# Side-chain replacements in a minibinder against EthD

The target is the ethyl tert-butyl ether degradation protein EthD from Kosakonia.

Target sequence: MSTSTFTLYVTYYGDPQSRFDRDYYVNSHIPLVIKAFQPYGLLSAAALFPAVEQTGTVAIAECVFRDEEAMKAAFNSPEAPEVTGDVPHFTDLTPSMLRAVAL

Starting binder sequence: SLLARVKARLGELHELHRPLVAGALGLSERERMDRIVGVYRSLEDLMREAEREGDPRAYRWAANFFNSNMMALSESEERVVLRRLRQ

Structure prediction before any mutation:
Amino acid sequence: MSTSTFTLYVTYYGDPQSRFDRDYYVNSHIPLVIKAFQPYGLLSAAALFPAVEQTGTVAIAECVFRDEEAMKAAFNSPEAPEVTGDVPHFTDLTPSMLRAVAL
Amino acid sequence: SLLARVKARLGELHELHRPLVAGALGLSERERMDRIVGVYRSLEDLMREAEREGDPRAYRWAANFFNSNMMALSESEERVVLRRLRQ
């Protein structure tokens, strides 16, 4: 029996000049992610932005799922294409996916 | 169009990623994994074609689908796919 949550980090890499619509991300995209994936076991989604302007990390989403099977179900769902298809609405950057492992 | 070809690969992955669906199609686990690797290789080929054609929209969609749909696999399946793509 698994009792551990499973965390996915979705990271966007670029620079201060990269197009990234923070307001859309926070007010439209993150709610879309929650609506689409919550029925499959998403527990939380949070948008993070660098406090100091920098080259490298432009944005991060921390997505916590009930377990790995929940994440797999979410990304295999009929709702997933709408989530992945929304990316051009806020950025030209490509999301990088990280399965997080705590040590 | 190049973009349309990229989007077709998403539908194919959704069928293949679920063993019960692939089993209903008559695929063994080996055949299922072979087909999945083939689709990810095709996405890599489409990314290269998009670069040659100067089509950044198709490139970004192919990369997005590659990265995002990898999360529909288990960690062990992802390792298999990535290892085979390097061959």

All structures and changes in binding described here come from computer evaluation of predicted interfaces, not from measurement.

## The binder's face toward target Asn76 and Arg99

The first trial, N67Q, lengthens an asparagine in binder helix 3 that hydrogen-bonds to the backbone of target Pro95. The variant is a poorer predicted binder than the parent sequence, the best design so far, and is not kept. Gln67 bonds to the backbone of target Met97 instead. The extra methylene probably carries the amide past its original partner and adds flexibility.

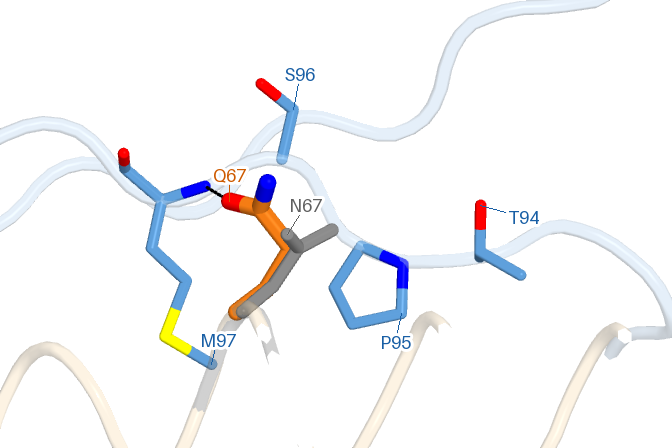
N67Q beside target Pro95 and Met97, with the old side chain in gray, the new one in orange and target residues in blue. Here and below, any dashes link polar atoms that lie close in one sampled model; the text goes by what most predictions agree on, which may be fewer bonds.

S74A removes a hydroxyl from the loop between binder helices 3 and 4, where Ser74 only grazes target Glu68, Lys72 and Arg99. The replacement is expected to hurt badly, and the variant cannot be placed reliably on the target. Such light contacts do not explain the loss. Serine often caps the start of a helix, so it may hold this loop in shape.

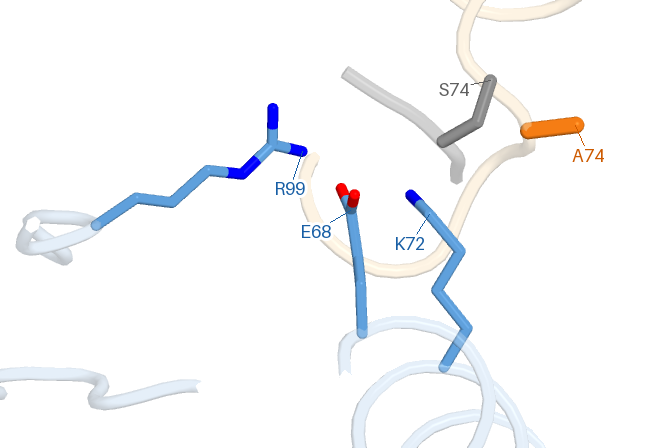
S74A with target Glu68, Lys72 and Arg99.

L73W puts tryptophan at the adjacent loop position, where the backbone of Leu73 hydrogen-bonds to target Arg99. The result is a much poorer predicted binder with no dependable binding mode. The bulky indole may distort the loop that presents this backbone.

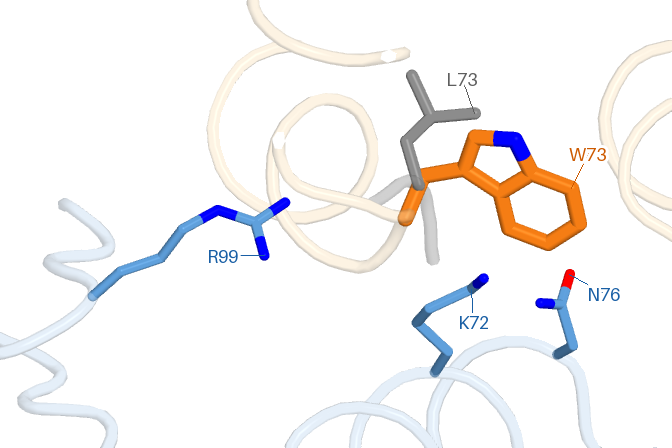
L73W, superposed on the parent complex, with target Lys72, Asn76 and Arg99.

In binder helix 1, R18F replaces an arginine that rests against target Asn76. This is expected to hurt severely, and the position of the binder becomes uncertain. A rigid, nonpolar ring probably suits the polar surroundings of Asn76 less than a flexible side chain able to donate hydrogen bonds.

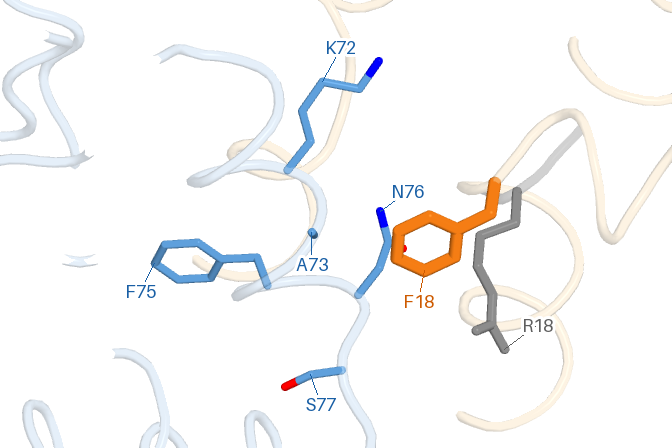
R18F, superposed on the parent complex, with target Phe75, Asn76 and Ser77.

E75K reverses a charge in binder helix 4. Glu75 lies against target Arg99 and hydrogen-bonds through its backbone to target Glu68, whose negative charge is close to its own. The variant is a far poorer predicted binder, and no convincing complex emerges. Lysine might complement Glu68, but it also brings positive charge beside Arg99, which may cost more. The starting design remains the parent sequence.

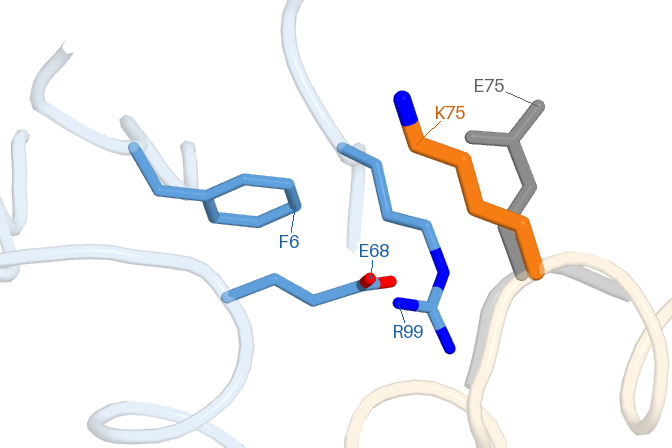
E75K, superposed on the parent complex, with target Glu68 and Arg99.

## Helix 1 of the binder

L16E introduces an acidic side chain in place of a leucine that has no consistent contact with the target. The variant is a better predicted binder and becomes the parent sequence. Glu16 also stays clear of the target, but binder Arg18 now touches target Pro78 and forms hydrogen bonds with Asn76 that involve the backbone of each residue. Binder Ala63 loses its packing on target Thr94, Asn64 its bond to the target Thr84 backbone, and Ala72 its backbone bond to target Asn76. The benefit appears indirect, perhaps a shift in how helix 1 sits.

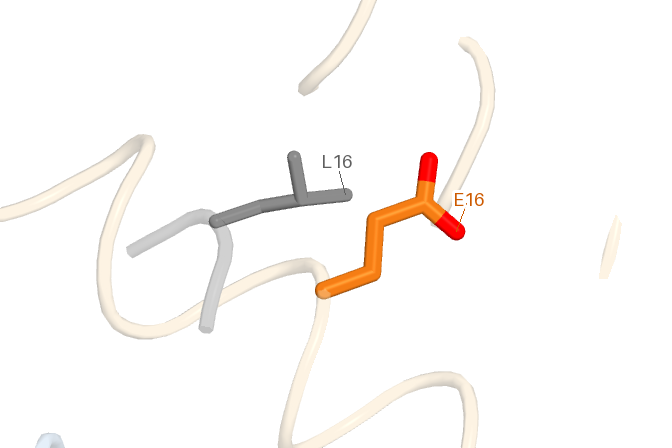
L16E, with the earlier binder superposed on the new complex and no target residue near enough to draw.

H14F replaces a histidine that hydrogen-bonds to the backbone of target Ser77 and leans on Pro81. The replacement is expected to help, and it is carried forward together with L16E. Phe14 gives up the hydrogen bond but keeps the Pro81 contact. Aromatic rings pack well on proline, and a nonpolar ring is probably cheaper to bury here than imidazole.

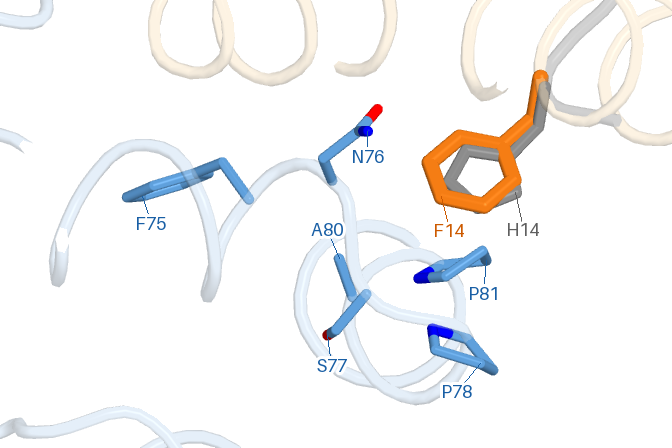
H14F with target Ser77, Pro78 and Pro81.

## Helix 3 and its junction with helix 4

A72V enlarges an alanine at the end of binder helix 3 that sits against target Phe75 and Asn76. The variant is a much poorer predicted binder and has no trustworthy placement. The space probably accommodates little more than a methyl group, and the branched valine is also less suited to a helix.

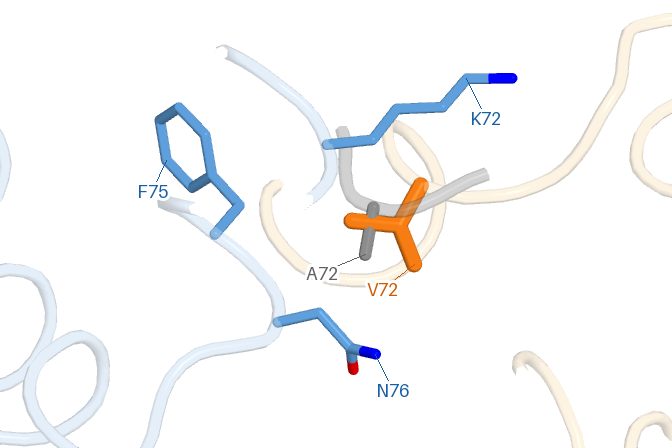
A72V with target Lys72, Phe75 and Asn76.

N67H returns to the binder asparagine that bonds to the backbone of target Pro95. Predicted binding is about the same, and the parent sequence is retained. His67 packs against target Thr94 instead, while binder Asn64 loses a hydrogen bond to that threonine. The new packing may offset the lost bonds. The Pro95 bond thus appears dispensable, and the earlier cost of glutamine may owe more to its length and flexibility.

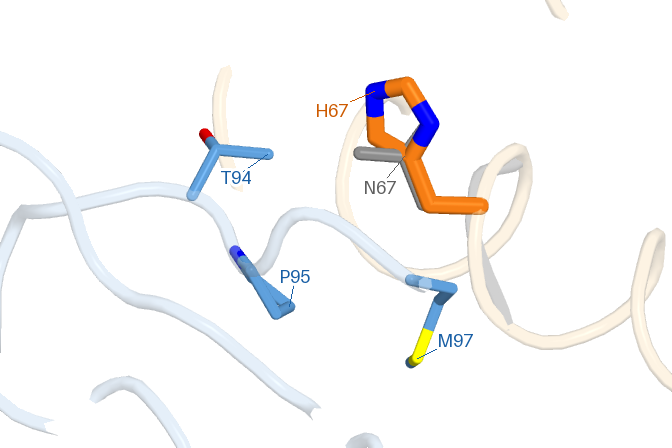
N67H with target Thr94, Pro95 and Met97.

A63N adds an amide to a helix 3 position where alanine only brushes target Thr94. The replacement is expected neither to help nor to hurt appreciably, and it is not adopted. Asn63 makes fuller contact with Thr94 but forms no hydrogen bond to it, so the polar group probably gains little by leaving water.

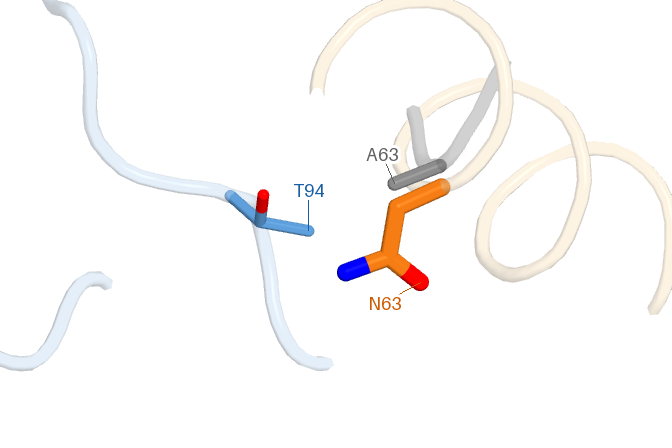
A63N with target Thr94.

L73A shortens the binder loop leucine whose backbone bonds to target Arg99. This yields a poorer predicted binder. Ala73 preserves the backbone bond, and binder Phe14 now reaches target Asn76, but Arg18 loses the bond from its backbone to Asn76 and Val21 no longer packs there. These distant changes suggest that the leucine side chain helps set the arrangement of the binder's helices.

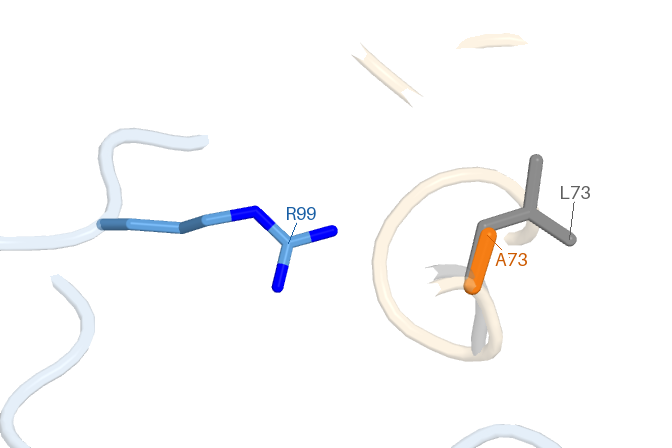
L73A with target Arg99.

E75A removes the charge from binder Glu75, which in the current parent sequence simply lies against target Arg99. The change is expected to help, and it joins L16E and H14F in the parent sequence. Ala75 still contacts Arg99, although binder Ser68 loses contact with target Phe75. Taken with E75K, this suggests that a small neutral residue fits best between target Glu68 and Arg99, where either charge has a like-charged neighbor.

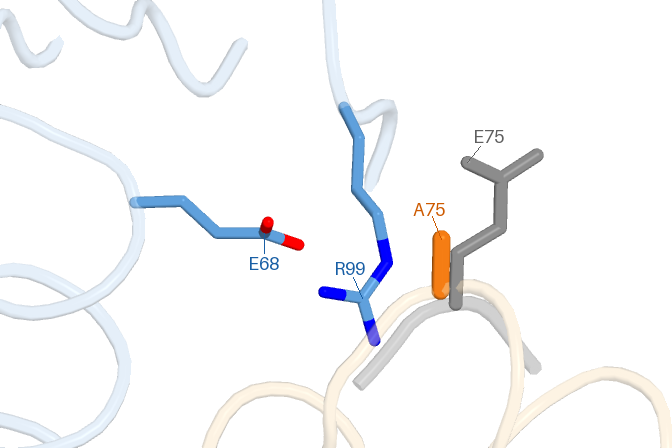
E75A with target Glu68 and Arg99.

## The patch around target Pro88 and Asp92

R60Y replaces an arginine in binder helix 3 that packs against target Asp92 and forms a salt bridge with it. The variant is a comparable predicted binder, so the parent sequence stands. Tyr60 lies against target Pro88, Asp92 and Leu93 and hydrogen-bonds to the backbones of Thr91 and Leu93. Binder Phe14 also gains contact with target Asn76 and Ala80, and Phe65 with target Pro81. The broader contact may only compensate for the lost salt bridge.

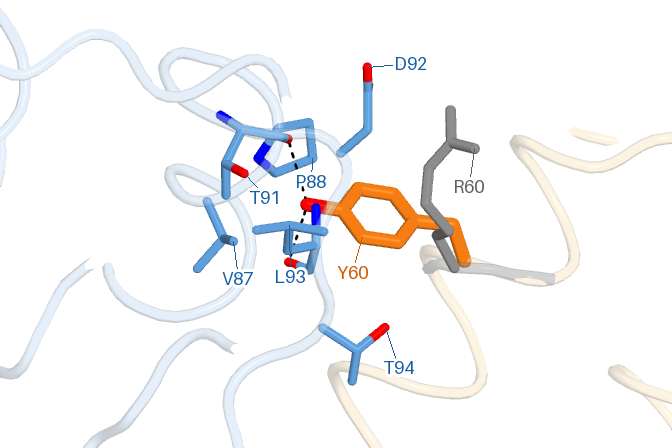
R60Y with target Pro88, Thr91, Asp92 and Leu93.

The next trial, W61R, replaces the neighboring tryptophan, which covers target Gly85 and Pro88. It is expected to hurt greatly, leaving the binder without a well-defined position. Glycine and proline offer a shallow, uncharged surface that suits a flat ring, and a flexible cation is probably a poor substitute.

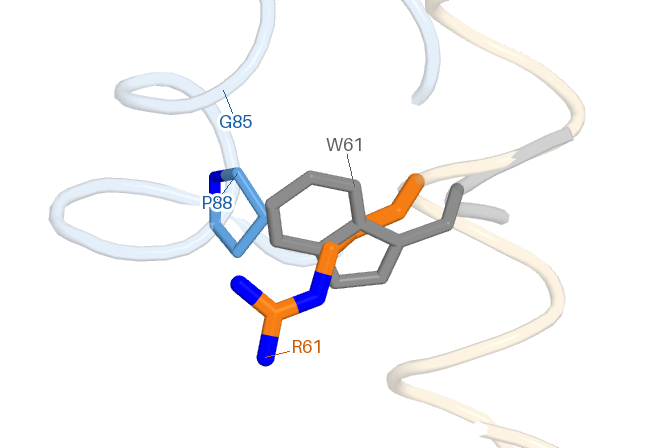
W61R, superposed on the parent complex, with target Gly85 and Pro88.

W61F places a smaller aromatic ring where Trp61 spans target Gly85 and Pro88. The variant is a poorer predicted binder, though the loss is less than with arginine. Phe61 retains Pro88 but no longer reaches Gly85, and binder Ser68 regains contact with target Phe75. An aromatic ring seems to provide part of what this patch needs, with the full indole required to cover it.

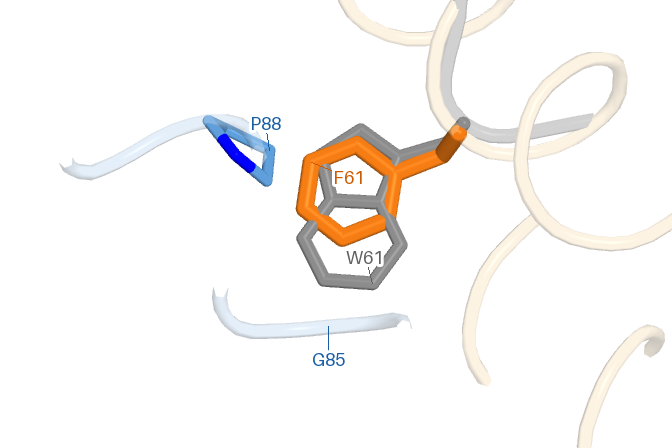
W61F with target Gly85 and Pro88.

## Around target Asn76, Phe75 and Arg99

A22L enlarges an alanine in binder helix 1 that makes only glancing contact with target Asn76. The replacement is expected to hurt. Leu22 touches Asn76 just as lightly, so the added bulk brings no new packing. The contacts do not account for the loss.

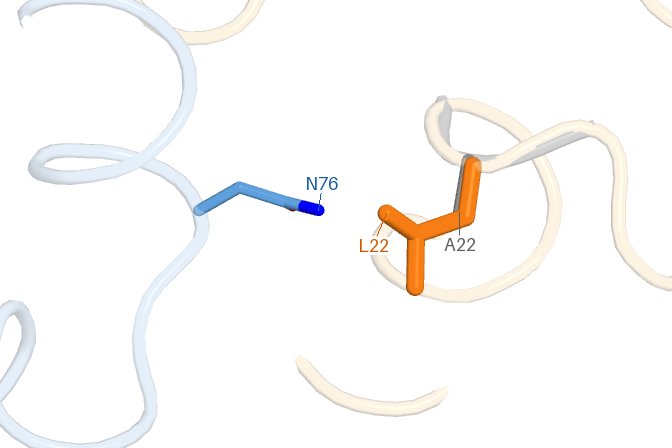
A22L with target Asn76.

M71I alters the helix 3 methionine that nestles among the target's Leu8, Met71, Phe75, Met97 and Arg99. A far poorer predicted binder results. Ile71 touches the same residues and bonds through its backbone to Arg99, but binder Met70 loses its own backbone bond to that arginine and Ala75 loses contact with it. The shorter, branched side chain probably sits differently in this largely nonpolar pocket and displaces its neighbors.

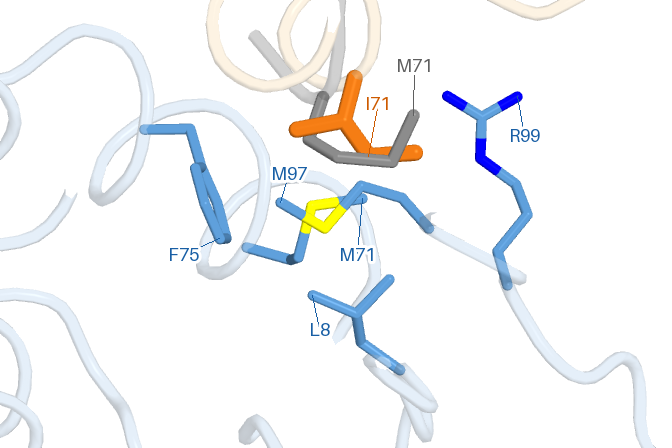
M71I with target Leu8, Met71, Phe75, Met97 and Arg99.

L73R puts a positive charge on the binder loop residue whose backbone bonds to target Arg99. This is expected to hurt considerably. Arg73 keeps that bond, but binder Met70 loses its backbone bond to Arg99 and Asn64 its bond to target Thr94. Repulsion from Arg99 may contribute. Since tryptophan and alanine also fare worse than leucine, the position more generally seems to need a medium-sized nonpolar side chain to support the loop.

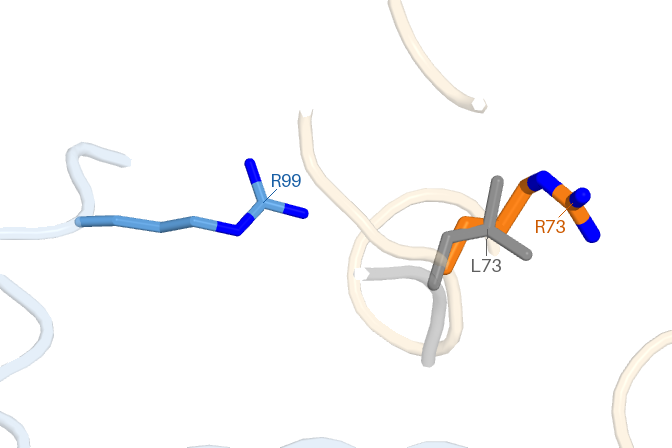
L73R with target Arg99.

## The resulting interface

The best design overall carries H14F, L16E and E75A. It is a much better predicted binder than the starting design, and its interface is modelled with confidence.

Final binder sequence: SLLARVKARLGELFEEHRPLVAGALGLSERERMDRIVGVYRSLEDLMREAEREGDPRAYRWAANFFNSNMMALSASEERVVLRRLRQ

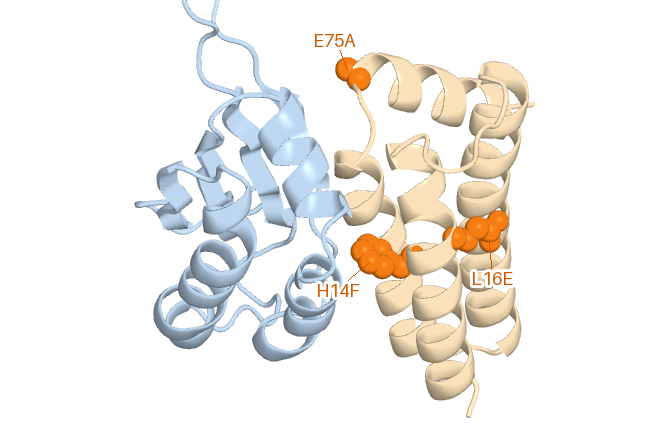
The final complex, with the target in pale blue, the binder in pale orange and the side chains that differ from the start as orange spheres.

The predictions favor a flexible, unbranched methionine at binder position 71, in the pocket formed by target Leu8, Met71, Phe75, Met97 and Arg99. Beside it, target Arg99 is held by the backbones of binder Met70 and Leu73 and by a salt bridge from Glu78. This region does best with alanine at binder position 72, leucine at 73, serine at 74 and a small neutral residue at 75.

Target prolines favor aromatic partners: binder Phe14 on Pro81, and Trp61 across Gly85 and Pro88. Target Asn76 pairs with the hydrogen-bonding binder Arg18, supported by Val21, while glutamate is preferred to leucine at binder position 16, outside the contact surface. The edge from target Asp92 to Pro95 is more tolerant, accepting arginine or tyrosine at binder position 60, alanine or asparagine at 63, and asparagine or histidine at 67.

The predictions disfavor positive charge at binder positions 73 and 75 near target Arg99, branching at 71 and 72, added bulk at 22 and 73, phenylalanine at 18, glutamine at 67, and a smaller ring or a positive charge at 61. Additional contacts alone are not enough to improve predicted binding.